Scientist: The target is a helix-turn-helix domain-containing protein from Alphaproteobacteria, possibly just one domain of it: MVEDVAALVDELAGCGVTATPYGAPARIDVRAVREATGLSQEGFALHFGLDAATVRNWEQGRSEPDTAARSFLQTIRANPDAVRAALTSRPTAD

The starting nanobody, numbered sequentially along its chain, is: DVQLQESGGGLVQAGGSLRLSCAASGSTSNIYIRGWWRQAPGKEREFVARIYRGGVTHLADSVKGRFTISIDSAENTLALQMNRLKPEDTAVYYCFALEDTSYWGQGTQVTVSS

Computed backbone of the complex, before any changes:
Amino acid sequence: MVEDVAALVDELAGCGVTATPYGAPARIDVRAVREATGLSQEGFALHFGLDAATVRNWEQGRSEPDTAARSFLQTIRANPDAVRAALTSRPTAD
Amino acid sequence: DVQLQESGGGLVQAGGSLRLSCAASGSTSNIYIRGWWRQAPGKEREFVARIYRGGVTHLADSVKGRFTISIDSAENTLALQMNRLKPEDTAVYYCFALEDTSYWGQGTQVTVSS
Repeated sequence: MVEDVAALVDELAGCGVTATPYGAPARIDVRAVREATGLSQEGFALHFGLDAATVRNWEQGRSEPDTAARSFLQTIRANPDAVRAALTSRPTAD
Repeated sequence: DVQLQESGGGLVQAGGSLRLSCAASGSTSNIYIRGWWRQAPGKEREFVARIYRGGVTHLADSVKGRFTISIDSAENTLALQMNRLKPEDTAVYYCFALEDTSYWGQGTQVTVSS
């Protein structure tokens, strides 16, 4: 049982296919994250600095978020307001 | 998996109040966002409110000042306090929880008579 999973991961790596590198979810449910924010696809894209067509493609399954986009979406899932504040805040003068 | 069960819906006169509850069971330790959506007959589903794990809330403009979202002391029960209800608030109200994907309750009917 454990051997079957390990063998699959090794086989995919040998073919140049990148398996989920460390047990992270294989993908993130982009529509679920967006709906939890209450935003439309265009509003979500604008709010978080994403491309609206890309968000539509992710939700329709035409493409998948890459590793960086997946990490960003996971961060939005954890605290959308903090992420938005970080994207729009200006550094204070130190 | 997360299971959600709404309660507290019913018939109320305009100007009145209702409190909806949503009990969560199952594996609830990784829920990031909880909230409410509603759907009136013949209309698209509408966002109502959400609350994050840290307690920060957001409400749709149409219900700001009238509705309050909270998690009770058990943190497994989400509440929506609805005050100064209007006939346009009539809808099926759905509880949701976002974990790795979204989970939804079956909905509870709220009817506001004029």

How does it sit?

Colleague: It has no reliably predicted placement on the target. All structures and outcomes here are computed, with each effect coming from a comparison of modelled interfaces rather than a measurement.

Scientist: What does p.Tyr52Ser + p.Asp100Thr + p.Ser102Ile do to the nanobody?

Colleague: It underperforms the starting design in silico. CDR2 loses an aromatic ring, while CDR3 loses a negative charge and gains a hydrophobic side chain. Neither design settles into a pose, so contacts cannot explain the drop.

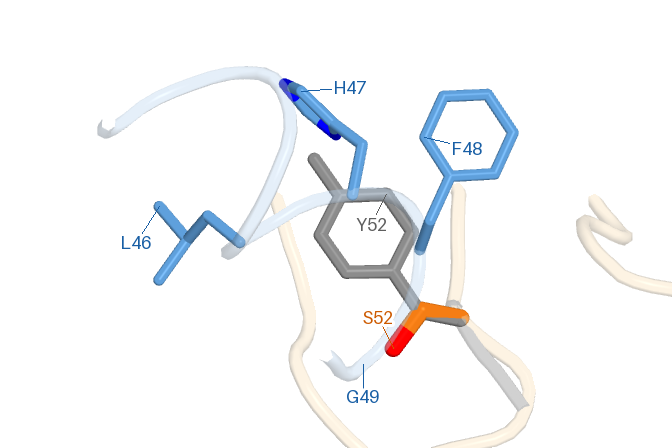
The p.Tyr52Ser site near target Leu46, His47 and Phe48, designs superposed, with the old side chain gray, the new one orange and target residues blue. Only one of the repeated predictions is pictured each time, with dashes for its possible hydrogen bonds; the text follows the consensus of the predictions, so the two can differ.

Scientist: And p.Phe96Met?

Colleague: Predicted binding is reduced. A flexible chain replaces a rigid ring at the base of CDR3, with no dependable contacts for either.

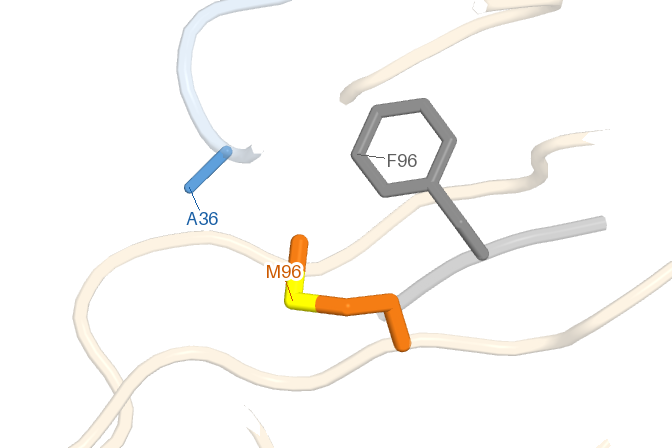
The p.Phe96Met site with target Ala36.

Scientist: What about p.Asp100His + p.Ser102Leu?

Colleague: The modelled interaction gets weaker. CDR3 again sheds an acid and becomes more hydrophobic, and the placement stays uncertain.

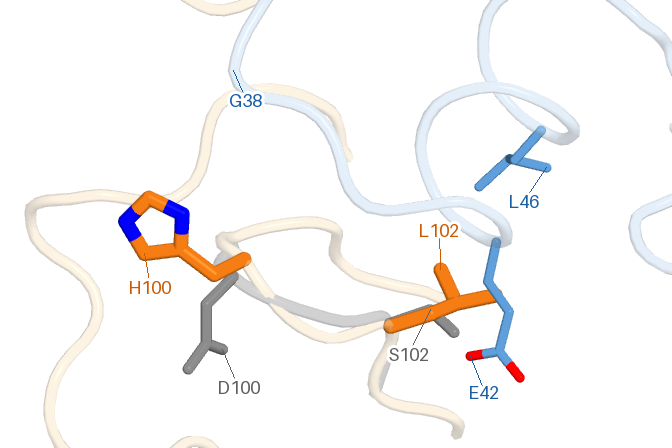
The p.Asp100His and p.Ser102Leu sites near target Gly38, Glu42 and Leu46, designs superposed.

Scientist: How does p.Thr101Arg fare?

Colleague: It is expected to be a weaker binder. A long, positive side chain replaces a small hydroxyl-bearing one in CDR3, without establishing a pose.

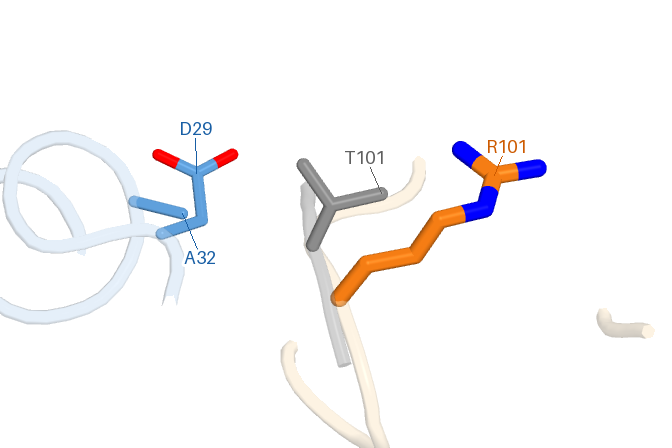
The p.Thr101Arg site with target Asp29 and Ala32.

Scientist: And p.Tyr52Ile + p.Phe96Ile?

Colleague: That pair underperforms in silico. Both rings become branched aliphatic groups, but I have no trustworthy interface from which to apportion blame.

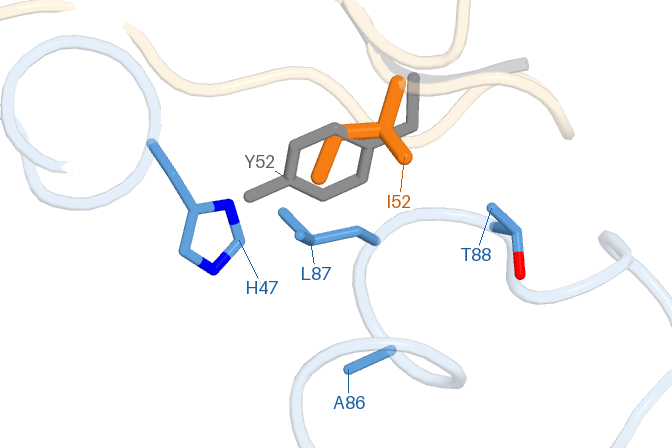
The p.Tyr52Ile site near target His47, Ala86 and Leu87, designs superposed.

Scientist: What comes of p.Tyr32Phe + p.Arg50Ser + p.Leu98Lys?

Colleague: Predicted binding falls. CDR1 loses a hydroxyl, CDR2 loses a positive charge, and a hydrophobic CDR3 position gains one. The binder's location remains unresolved.

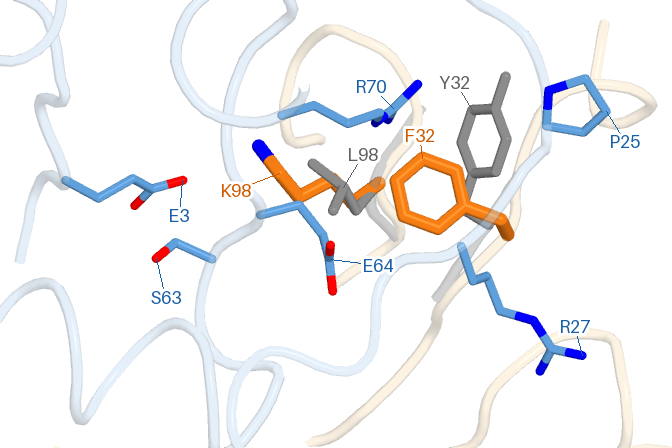
The p.Leu98Lys and p.Tyr32Phe sites near target Arg27, Glu64 and Arg70, designs superposed.

Scientist: How about p.Tyr52Asn + p.Glu99Arg + p.Asp100Arg?

Colleague: The modelled interaction weakens. Alongside the smaller CDR2 residue, neighbouring CDR3 charges flip from negative to positive, yet no credible docking emerges.

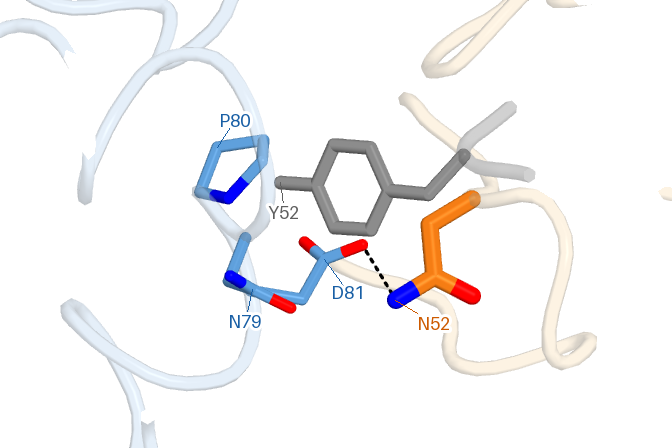
The p.Tyr52Asn site with target Asn79, Pro80 and Asp81.

Scientist: And p.Ser102Arg?

Colleague: It too is expected to bind more weakly. It adds bulk and charge to CDR3, with no reliable contacts to say why that hurts.

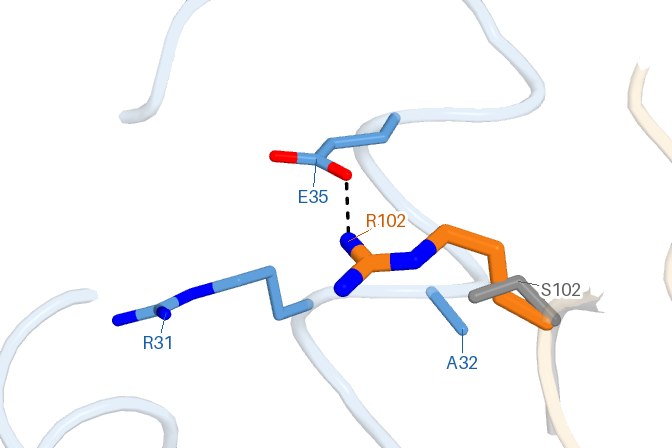
The p.Ser102Arg site with target Arg31, Ala32 and Glu35.

Scientist: What does p.Thr101His give?

Colleague: Reduced predicted binding. Like arginine, histidine is larger than threonine, but without a settled pose a size limit is only a guess. The starting design remains the incumbent.

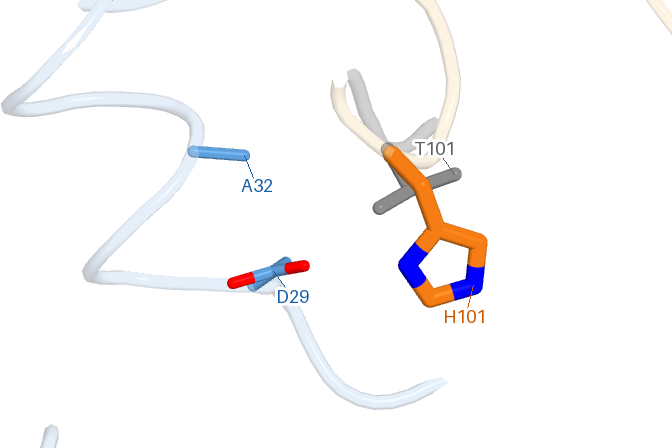
The p.Thr101His site with target Asp29 and Ala32.

Scientist: What happens with p.Val56Gly?

Colleague: It outperforms the start in silico and becomes the incumbent. A pose now emerges, although Gly56 in CDR2 only grazes target Asp81. Glycine may let the loop adjust, since that faint contact hardly explains the gain.

Elsewhere, binder Arg50 forms a salt bridge with target Asp81, and binder Tyr52 hydrogen-bonds to target Asn79 and Asp81 while lying against Pro80. Binder Tyr32, Leu98 and Thr101 also reach the target.

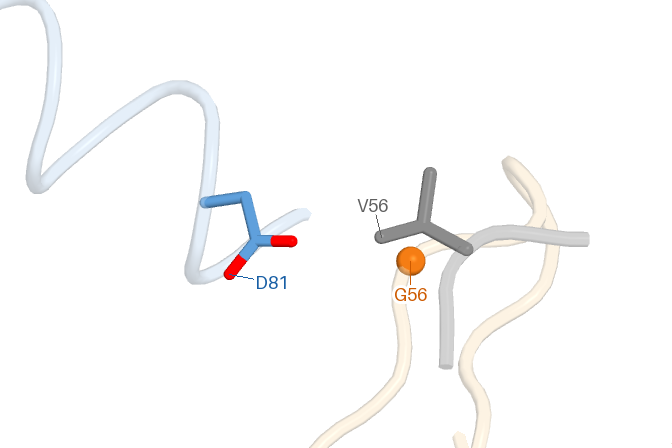
The p.Val56Gly site with target Asp81.

Scientist: On that background, what about p.Tyr32Phe + p.Arg50Phe + p.Thr101Ser?

Colleague: Predicted binding drops sharply, and the pose is lost. In the incumbent, Tyr32 rests against target Arg77 and Ala78, Arg50 meets target Thr37 and pairs with Asp81, and Thr101 hydrogen-bonds to target Asp29. Phenylalanine cannot form a salt bridge, which makes losing Arg50 a plausible cause, but this round isolates none of the swaps.

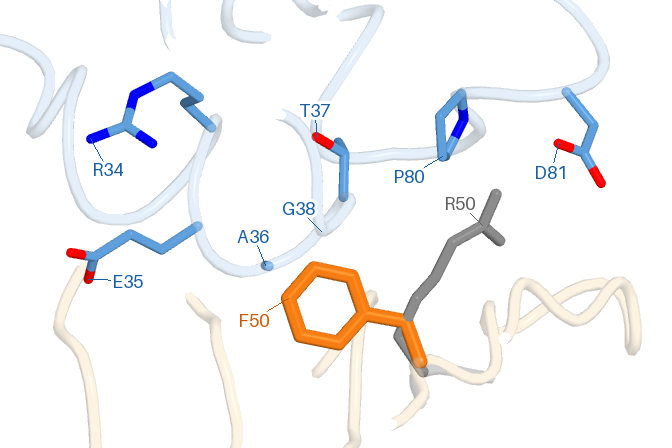
The p.Arg50Phe site near target Thr37, Pro80 and Asp81, designs superposed.

Scientist: And p.Arg50Gln + p.Tyr52Arg?

Colleague: It is expected to be a much weaker binder, again with no dependable pose. Neutral glutamine gives up the charge pairing with target Asp81, and the tyrosine ring beside target Asn79 and Pro80 disappears. Moving the positive charge to position 52 apparently does not compensate.

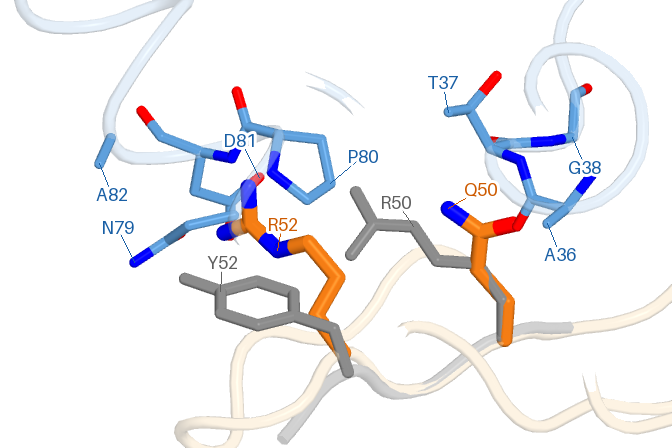
The p.Tyr52Arg and p.Arg50Gln sites near target Thr37, Asn79, Pro80 and Asp81, designs superposed.

Scientist: What about p.Tyr52Arg + p.Leu98Ile?

Colleague: It underperforms by a wide margin in silico, and its placement becomes uncertain even though Arg50 stays. Besides Tyr52's contacts, it gives up Leu98, which nestles among target Ala32, Val33, Ala36 and Arg77. Isoleucine branches nearer the backbone and may fit that largely nonpolar patch poorly, or Arg52 may be responsible. The incumbent stands.

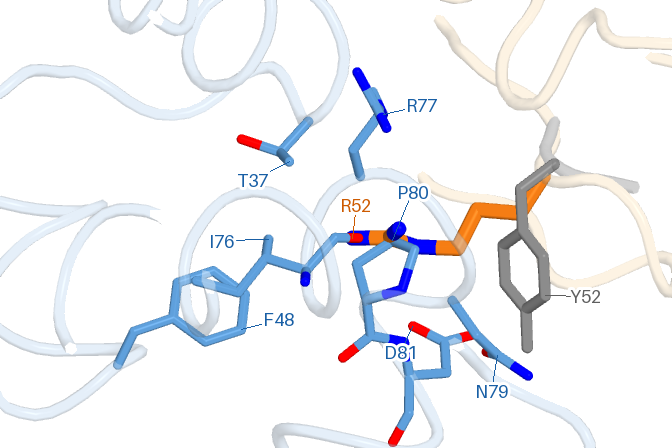
The p.Tyr52Arg site near target Asn79, Pro80 and Asp81, designs superposed.

Scientist: How does p.Asn30Ser + p.Tyr52Asp do?

Colleague: Predicted binding is improved, and both swaps carry forward. Position 30 in CDR1 has no persistent target contact either way. Asp52 still touches target Pro80, but loses tyrosine's hydrogen bonds and puts a negative charge near target Asp81, which is normally unfavorable.

Meanwhile, binder Arg50 gains contact with Pro80. The shorter neighbour may make room for it, but the contacts only partly explain the result, and Ser30 could contribute indirectly.

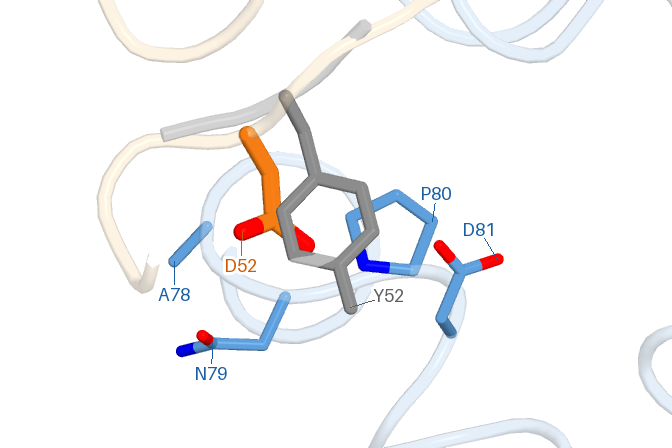
The p.Tyr52Asp site with target Ala78, Asn79, Pro80 and Asp81.

Scientist: And p.His58Phe?

Colleague: The modelled interaction gets far weaker, so the incumbent stays. His58 in CDR2 only brushes target Asp81, and Phe58 brushes Asp81 and Thr37. Elsewhere, the binder's framework Trp37 loses its hydrogen bond to the backbone of target Glu35. That suggests a shift in how the binder sits, since the local change in contacts is small.

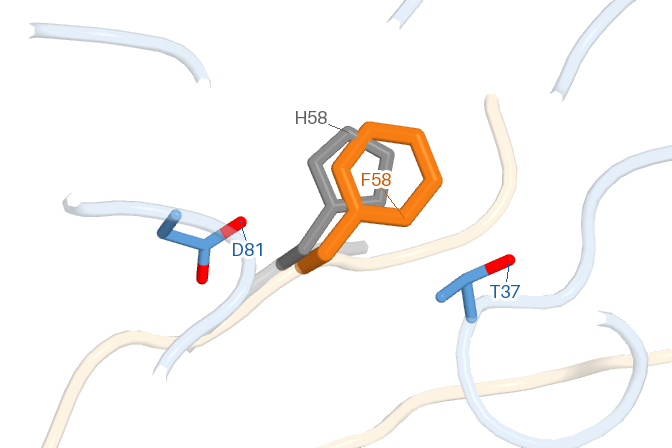
The p.His58Phe site with target Thr37 and Asp81.

Scientist: What about p.Gly56Leu + p.His58Phe + p.Ser102Ile?

Colleague: The combination outperforms the incumbent in silico and replaces it. Positions 56 and 58 only skim target Asp81, before and after. Ser102 scarcely reaches target Ala32, whereas Ile102 lies against Ala32, Glu35 and Ala36, and the Trp37 hydrogen bond is retained.

A hydrophobic side chain suits those alanines and the carbon stretch of the glutamate, so Ile102 is a plausible contributor, though not an isolated one. Context matters: Phe58 hurts as a single swap, and Ile102 also belongs to the first round's losing combination. Leu56 shows that glycine is not required here.

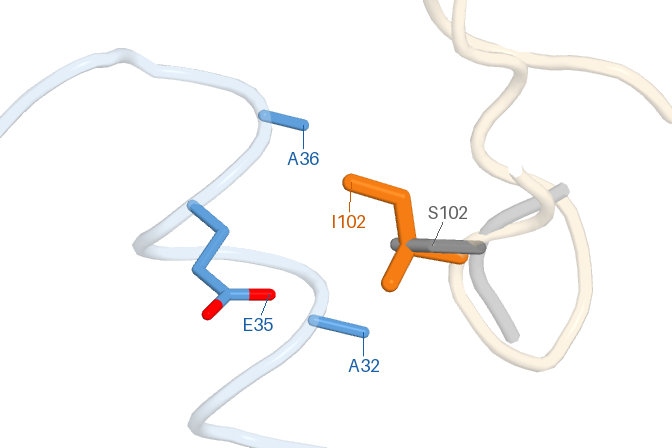
The p.Ser102Ile site with target Ala32, Glu35 and Ala36.

Scientist: Which design is best overall?

Colleague: That one, carrying p.Asn30Ser + p.Tyr52Asp + p.Val56Leu + p.His58Phe + p.Ser102Ile relative to the start. It is expected to be a far stronger binder, with a moderately confident interface. Its sequence is: DVQLQESGGGLVQAGGSLRLSCAASGSTSSIYIRGWWRQAPGKEREFVARIDRGGLTFLADSVKGRFTISIDSAENTLALQMNRLKPEDTAVYYCFALEDTIYWGQGTQVTVSS

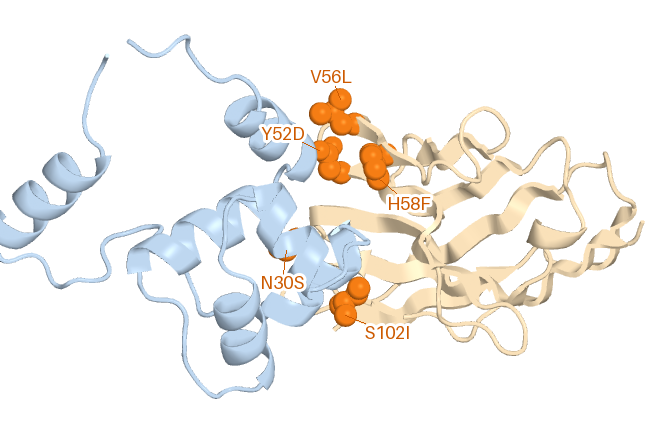
The whole final complex, with the target pale blue, the binder pale orange and side chains that differ from the start as orange spheres.

Scientist: So what does this target want from a binder?

Colleague: The predictions favor hydrophobic cover over the target helix bearing Ala32, Val33 and Ala36, supplied by binder Ile33, Phe96, Leu98 and Ile102. Framework Trp37 and Phe47 extend that cover toward target Gly38.

They also favor polar anchors around it. Binder Arg50 supplies a positive charge for target Asp81 and a hydrogen bond to the Thr37 backbone. Binder Trp37 hydrogen-bonds to the target's Glu35 backbone, Tyr32 to its Arg77, and the small, polar Thr101 to its Asp29. Position 52 accommodates a short aspartate despite the nearby like charge.

The predictions argue against replacing Arg50 or Leu98, or placing arginine at 52, though that evidence comes only from combined swaps. Adding arginine to CDR3 and enlarging Thr101 also fare poorly, but only on the unsettled starting design. Peripheral positions such as 56 and 58 are best judged together with their accompanying swaps, because even a lightly touching residue can change the modelled interaction greatly.